Mutating a nanobody against a RelE/ParE family toxin

The target is a bacterial type II toxin-antitoxin system toxin of the RelE/ParE family.

Target sequence: MELTFSKDALKFLKKLPTKDVKRVQTKILYLLNSVEQSGLVPSGELDIKALEGEWQGFLRMRVGKIRIIFAINSELDELQIHGINFRGNAYKTLSVDHAVALKIRT

Starting nanobody, numbered sequentially along the chain: QVQLQESGGGLVQAGGSLRLSCAASGTTLSDFANGWYRQAPGKERELVAGITRRGRTNYADSVKGRFTISRDNAKNTVYLQMNSLKPEDTAVYYCAVGFKSGSGTYIEALYWGQGTQVTVSS

Backbone model:
Amino acid sequence: MELTFSKDALKFLKKLPTKDVKRVQTKILYLLNSVEQSGLVPSGELDIKALEGEWQGFLRMRVGKIRIIFAINSELDELQIHGINFRGNAYKTLSVDHAVALKIRT
Amino acid sequence: QVQLQESGGGLVQAGGSLRLSCAASGTTLSDFANGWYRQAPGKERELVAGITRRGRTNYADSVKGRFTISRDNAKNTVYLQMNSLKPEDTAVYYCAVGFKSGSGTYIEALYWGQGTQVTVSS
Repeated sequence: MELTFSKDALKFLKKLPTKDVKRVQTKILYLLNSVEQSGLVPSGELDIKALEGEWQGFLRMRVGKIRIIFAINSELDELQIHGINFRGNAYKTLSVDHAVALKIRT
Repeated sequence: QVQLQESGGGLVQAGGSLRLSCAASGTTLSDFANGWYRQAPGKERELVAGITRRGRTNYADSVKGRFTISRDNAKNTVYLQMNSLKPEDTAVYYCAVGFKSGSGTYIEALYWGQGTQVTVSS
């Protein structure tokens, strides 16, 4: 499974302290490996919720005060990181199309 | 601390070959996308070759068929084999580690090497 980031998510990562970057990377790699091995999002082990409304088809993972907006696209075989932000800003930083994401079993 | 160390640059005659190496420490290259960029004087830095986390490769049109990117996971090293070199390939070459951005082949770099000079004389 490939891992892709929006440009805005990468800009956010580049500005974080090294400790926080490593914590975010660790959680994203854990998520990726779990989906590769089981086909399931590990919502019991990671703080993940499905988003609703205009963000339907996206998921949110929390890593401390950092929120990560992602989707799994099975046609492209990609874990797509669409946004990374502090609380309150996550939804406004989606700058890429709201591609139809697959519904994810939790 | 992530460090990227390029080697293998130098002076070569047109039509010659060079192999660039980038050894990484403080990170595992196979967890990321890796790339080689180059910057000629007065020009913007451009992606020359990329390799994804899964090992899919991509190349700039100007180097297709002449350059090959590869990765040795056991040595934590990414390579650029440059064949049939042209004077237009003269640049500083940079190793980069980052993530694939969007649906394209573009790599958004988080970490850069210091660069290695490649000079191709006619």

All structures and outcomes here are computed predictions, and none has been confirmed by experiment.

Would the Phe99Trp mutant be predicted to bind better or worse than the starting nanobody? Better, and it becomes the reference, the best design so far. In CDR3, Phe99 lies against the target's Leu3, Phe5, Leu10 and Leu13. Tryptophan gives up Leu3 but keeps the rest and reaches Gln25. The larger ring probably covers this mostly hydrophobic patch more fully, outweighing the loss of binder Lys100's contact with target Thr4 and its salt bridge to Glu78.

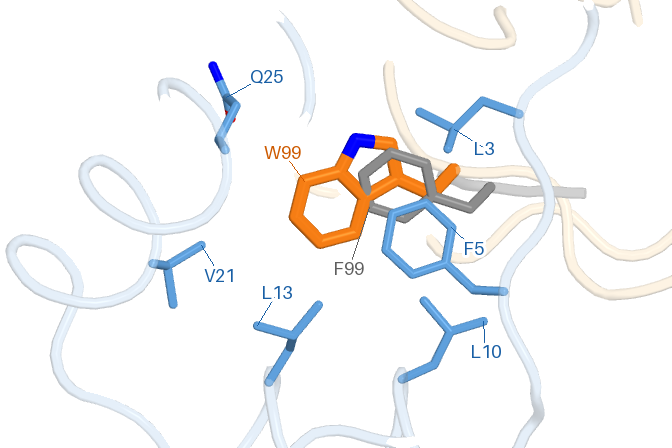
Phe99Trp beside target Leu3, Phe5, Leu10, Leu13 and Gln25, with the old side chain gray, the new one orange and target residues blue. In every panel, a dashed line is a polar contact in that particular model; the text counts only contacts that most of the models share.

In which direction does predicted binding move for Ser101Asn/Tyr111Leu? Downward, so the reference stays. In CDR3, Ser101 hydrogen-bonds to the backbone of target Phe5, while Tyr111 only grazes the target's Lys22 and Gln25. The mutant cannot be placed on the target with confidence, so there are no new contacts to explain the decline or to pin it on either mutation.

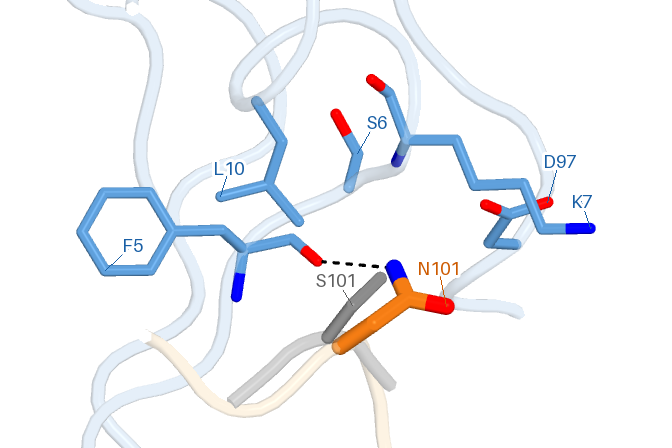
Ser101Asn with target Phe5, Ser6, Lys7 and Leu10.

Should Lys100Arg/Gly102Met be a priority when choosing binders to make? Yes; predicted binding rises, and both mutations enter the reference. These CDR3 positions form backbone hydrogen bonds with target Phe5 before and after the change. Arg100 adds a salt bridge to the target's Glu78, and Met102, where glycine had no side chain, spreads over Thr4, Phe5, Ser6, Gln80, Ile81 and His82. Either addition could account for the gain, which comes even though binder Ser101 loses its hydrogen bond.

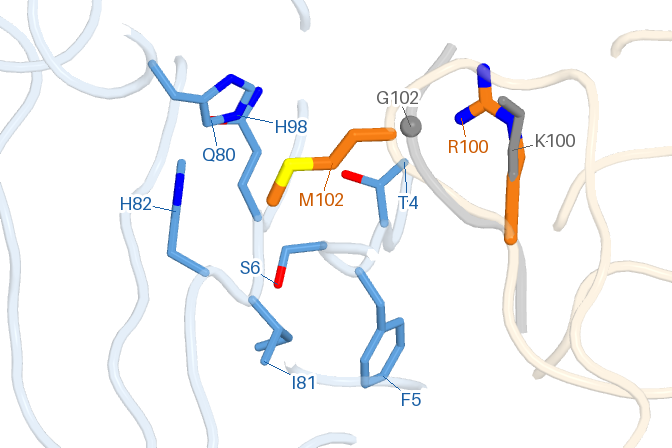
Lys100Arg/Gly102Met with target Thr4, Phe5, Ser6, Gln80, Ile81 and His82.

Is Arg100Phe/Tyr111Phe expected to bind more tightly or more loosely than the reference? More loosely, and it is set aside. Phe100 keeps the backbone bond to target Phe5 but has no charge to pair with Glu78. At position 111, removing the hydroxyl ends a faint contact with target Gln25. The salt bridge is a plausible cause, although both mutants that replace Tyr111 have now fared worse.

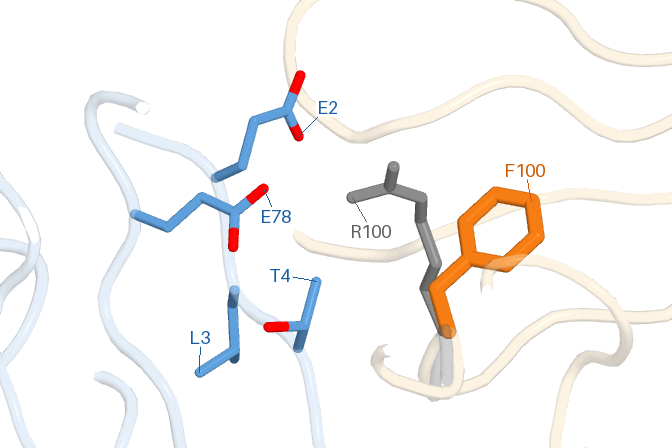
Arg100Phe with target Glu2, Leu3, Thr4 and Glu78.

Does Asp31Val/Phe32Tyr impair predicted binding? No, it improves it, and the pair is carried forward. In CDR1, Val31 rests against target Leu29 as aspartate did, but a nonpolar side chain is probably a better neighbor for leucine. Tyr32 no longer holds phenylalanine's contact with target Gln25. Elsewhere, binder Trp99 reaches Leu29 and Arg100 loses its salt bridge to Glu78, so the gain may come from better hydrophobic packing around Leu29.

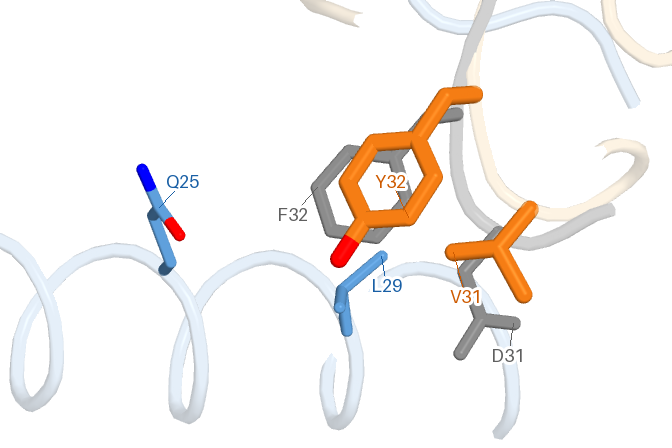
Asp31Val/Phe32Tyr with target Gln25 and Leu29.

Would Ser101Gly/Glu108Val be predicted to bind better or worse than the reference? Far worse, so the reference is unchanged. In CDR3, Val108 still meets the target's Leu10 and Lys14 but cannot make glutamate's salt bridge to the lysine. Gly101, like serine, only brushes the target, and binder Tyr106 loses contact with Leu10. The lost charge pair may contribute, but glycine's flexibility or valine's branching could also unsettle the loop.

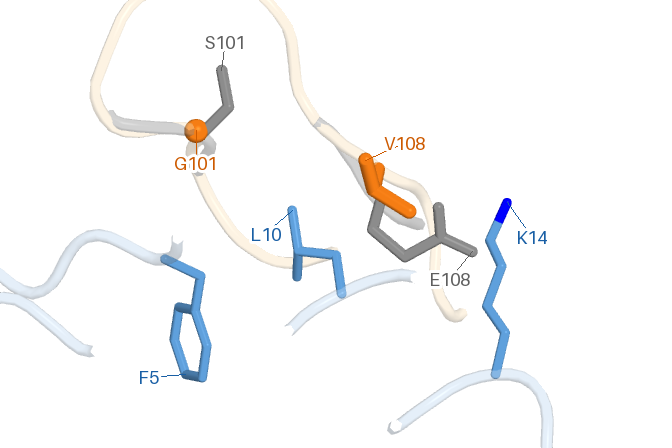
Ser101Gly/Glu108Val with target Phe5, Leu10 and Lys14.

Which way does Arg53Ala/Trp99Glu shift predicted binding? Sharply downward, and it is discarded. Arg53, in CDR2, hydrogen-bonds to the backbone of target Met1, lies against Leu32 and forms a salt bridge with Glu36. Trp99 covers the target's Leu3, Phe5, Leu10, Gln25 and Leu29. No reliable complex emerges for the mutant. Alanine removes nearly all of the first side chain and glutamate brings a charge to a greasy surface, so either could be responsible.

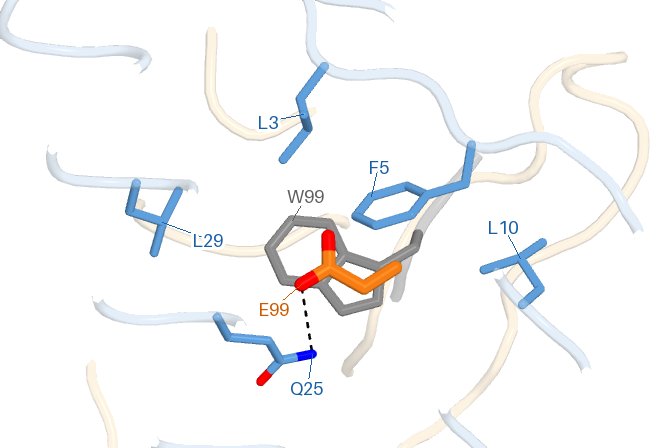
Trp99Glu with target Leu3, Phe5, Leu10, Gln25 and Leu29.

Is Arg56Asp worth prioritizing? Not particularly; predicted binding is about the same, and the reference keeps arginine. Reversing this CDR2 charge removes a salt bridge to target Glu2 and leaves Asp56 without a lasting contact. However, binder Arg54 takes over the pairing with Glu2 and bonds to the backbone of target Leu76, while Arg53 adds a backbone hydrogen bond to Glu2. The neighbors appear to compensate.

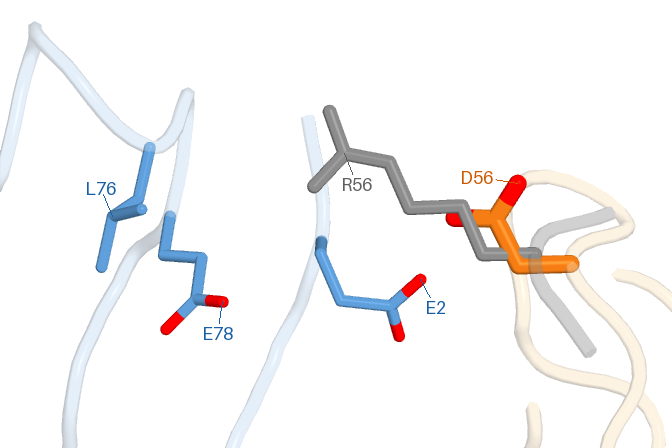
Arg56Asp with target Glu2, Leu76 and Glu78.

Should we expect Arg53Tyr/Arg54Val to bind more tightly or more loosely? Much more loosely, so the reference stands. Tyr53 lies against the target's Leu29 and Leu32 but loses the Met1 hydrogen bond and the Glu36 salt bridge. Next to it in CDR2, Val54 still touches target Glu2 but gives up Met1 and the salt bridge to Asp77. Tyrosine's packing seems a poor substitute for arginine's polar bonds, though the two mutations cannot be judged separately.

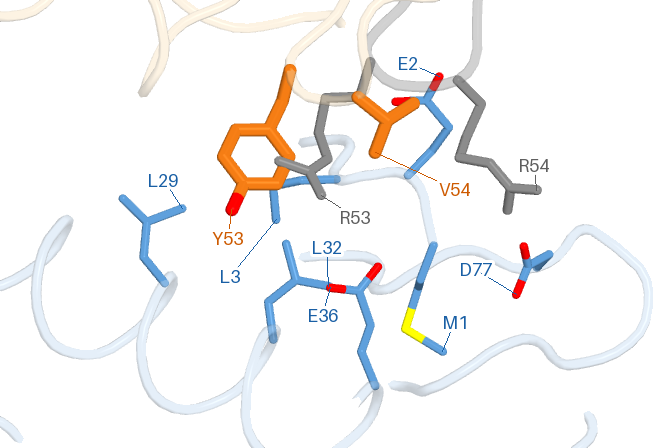
Arg53Tyr/Arg54Val with target Met1, Glu2, Leu29, Leu32, Glu36 and Asp77.

Does Met102Gln/Glu108Leu weaken predicted binding? No, it stays about level, and the reference is retained. Gln102 keeps the backbone bond to target Phe5, but of methionine's broad packing only the Thr4 contact remains. Leu108 loses the salt bridge to target Lys14, still touches Leu10 and Lys14, and adds Leu13. Extra hydrophobic contact may offset the losses. The salt bridge thus looks dispensable and is unlikely to explain the large drop with Ser101Gly/Glu108Val by itself.

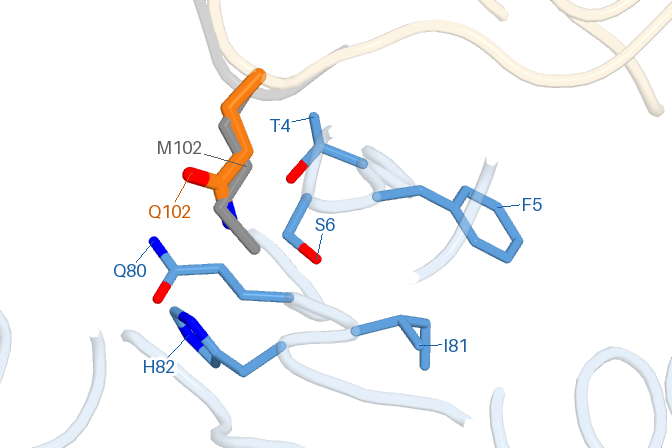
Met102Gln with target Thr4, Phe5, Ser6, Gln80, Ile81 and His82.

Is Arg53Asn/Leu110Val a better or worse binder than the reference in the prediction? Far worse, and neither mutation is kept. Asn53 hydrogen-bonds to the backbone of the target's Met1 and Leu3 and lies against Leu3, but loses Leu32 and Glu36. Binder Arg54 pairs with Glu36 instead, without rescuing the mutant. In CDR3, Val110 loses only a glancing contact with target Gln25. Every replacement of Arg53 has accompanied a large drop, suggesting that its length and charge matter, although each came with another mutation.

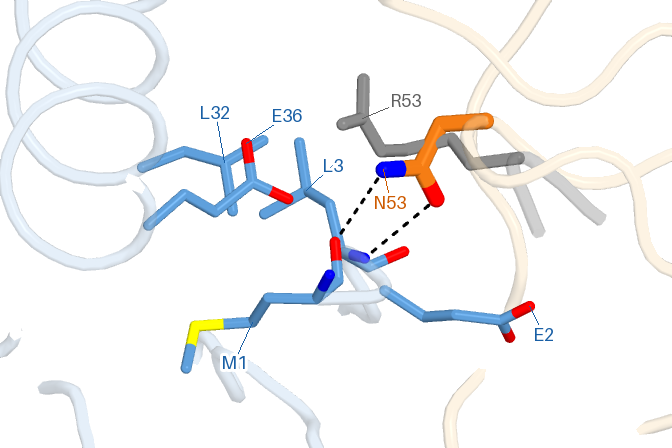
Arg53Asn with target Met1, Glu2, Leu3, Leu32 and Glu36.

In which direction does Arg54Leu/Ser101Gln change predicted binding? Upward, making it the new reference. Leu54 forfeits the salt bridge to target Asp77 but, unlike valine earlier, stays against both Met1 and Glu2. Gln101 reaches the target's Lys7 and Leu10, where serine made only light contact. Binder Arg53 also gains a backbone bond to Glu2, and Arg100 recovers Glu78. The credit cannot be divided, but position 54 evidently need not be charged.

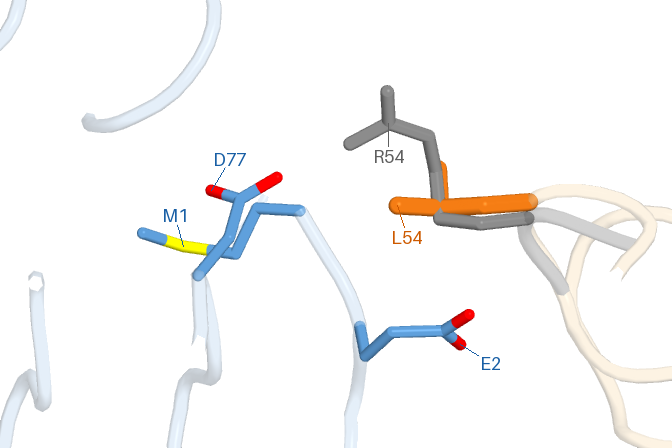
Arg54Leu with target Met1, Glu2 and Asp77.

Does Trp99Tyr/Met102Ser deserve priority? No; predicted binding falls steeply, and the reference holds. Tyr99 keeps tryptophan's contacts, including a hydrogen bond to target Gln25, and adds Leu13. Ser102 retains the backbone bond to target Phe5 but loses all the packing from Thr4 to His82. That loss may matter, yet glutamine shed most of the same contacts in a mutant that held level, so the smaller ring at 99 could also be costly.

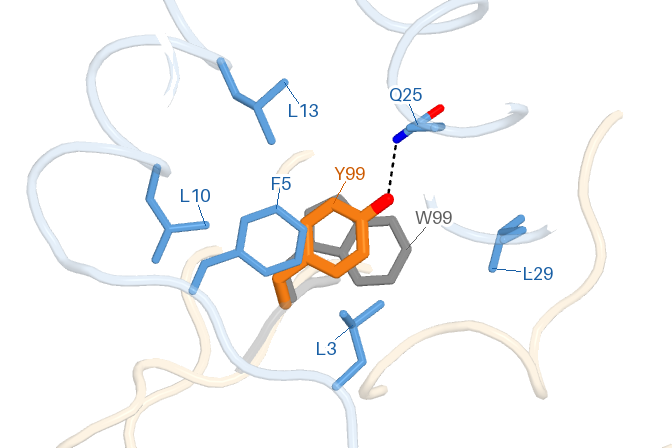
Trp99Tyr with target Leu3, Phe5, Leu10, Leu13, Gln25 and Leu29.

Is Asn34Val/Gly104Thr predicted to bind more tightly or more loosely? More tightly, and both mutations join the reference. Neither position 34 in CDR1 nor position 104 in CDR3 makes a persistent contact with the target, before or after. The only gain is that binder Arg53 settles against target Glu2. The contacts do little to explain this result, though an indirect effect on loop shape is possible.

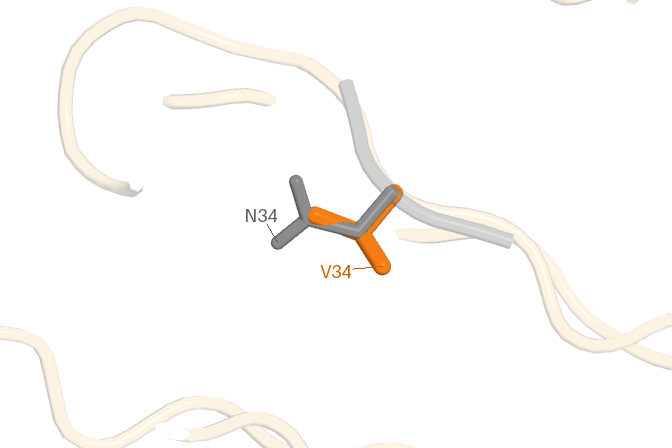
Asn34Val, with no target residue near enough to be drawn.

Does Val31Ile/Gln101Ala impair predicted binding? Yes, and the reference stays as it is. Ile31 keeps target Leu29 and adds Gln25, to which binder Tyr32 now forms a hydrogen bond. Ala101, however, is too short to maintain glutamine's packing against the target's Lys7 and Leu10. Since CDR1 gains contacts, the shortening at 101 is the likelier cause.

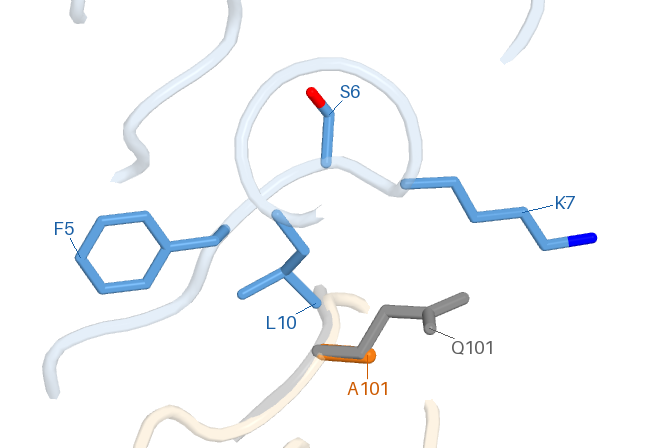
Gln101Ala with target Phe5, Ser6, Lys7 and Leu10.

Would Tyr32Phe/Arg56Lys be expected to bind better or worse than the reference? Neither; it is about the same and is not adopted. Both aromatic residues at 32 merely skim target Gln25, which hints that Val31 drove the earlier CDR1 gain. Lys56 turns the salt bridge with target Glu2 into a faint contact. As with Arg56Asp, that bridge appears to contribute little.

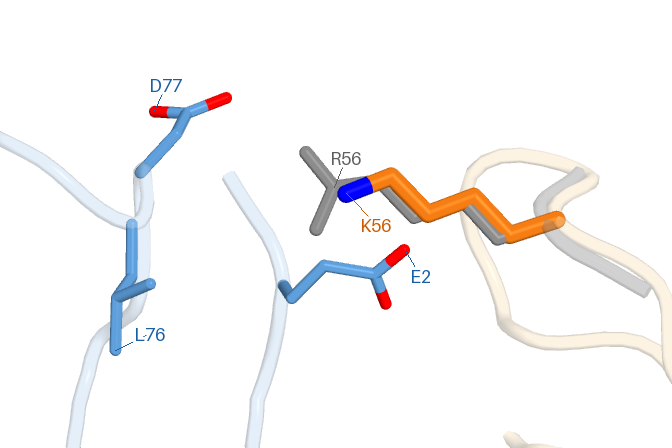
Arg56Lys with target Glu2, Leu76 and Asp77.

The best design overall carries Asp31Val/Phe32Tyr/Asn34Val/Arg54Leu/Phe99Trp/Lys100Arg/Ser101Gln/Gly102Met/Gly104Thr. It is predicted to bind far better than the starting nanobody, with a confidently modelled interface.

Its sequence: QVQLQESGGGLVQAGGSLRLSCAASGTTLSVYAVGWYRQAPGKERELVAGITRLGRTNYADSVKGRFTISRDNAKNTVYLQMNSLKPEDTAVYYCAVGWRQMSTTYIEALYWGQGTQVTVSS

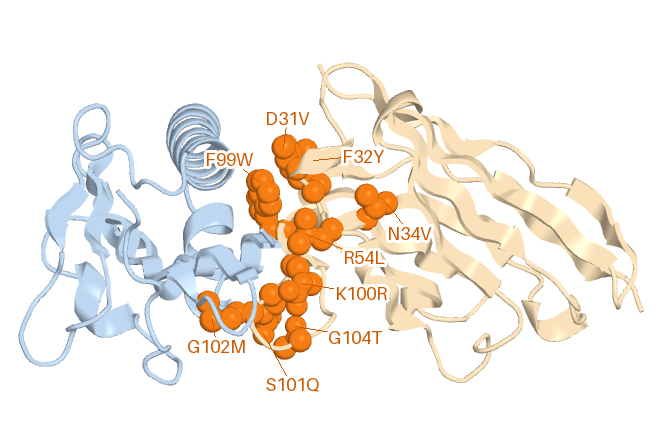
The final complex, with the target pale blue, the binder pale orange and the side chains that differ from the start as orange spheres.

What does this target want from a binder? The predictions favor a large aromatic side chain at binder position 99, where tryptophan covers the target's Leu3, Phe5, Leu10, Gln25 and Leu29, the one improvement shown by a single mutation. They also favor Arg53, which spans the target's Met1, Glu2, Leu32 and Glu36. Positions 100 and 102 should keep their backbone bonds to target Phe5, preferably with Arg100 facing Glu78 and Met102 reaching Gln80 and His82. Around this core, the favored designs have nonpolar Val31 against target Leu29, Leu54 against Met1 and Glu2, and the long Gln101 against Lys7 and Leu10, along with Val34 and Thr104 away from the contact surface.

The salt bridges from binder positions 54, 56 and 108 appear negotiable, and position 32 accepts phenylalanine or tyrosine. The predictions disfavor mutants that replace Arg53 or Tyr111, shrink or charge position 99, or put glycine or alanine at 101. They also disfavor those carrying Phe100, Asn101, Ser102 or Val108, though all these warnings come from paired mutations whose separate effects remain uncertain.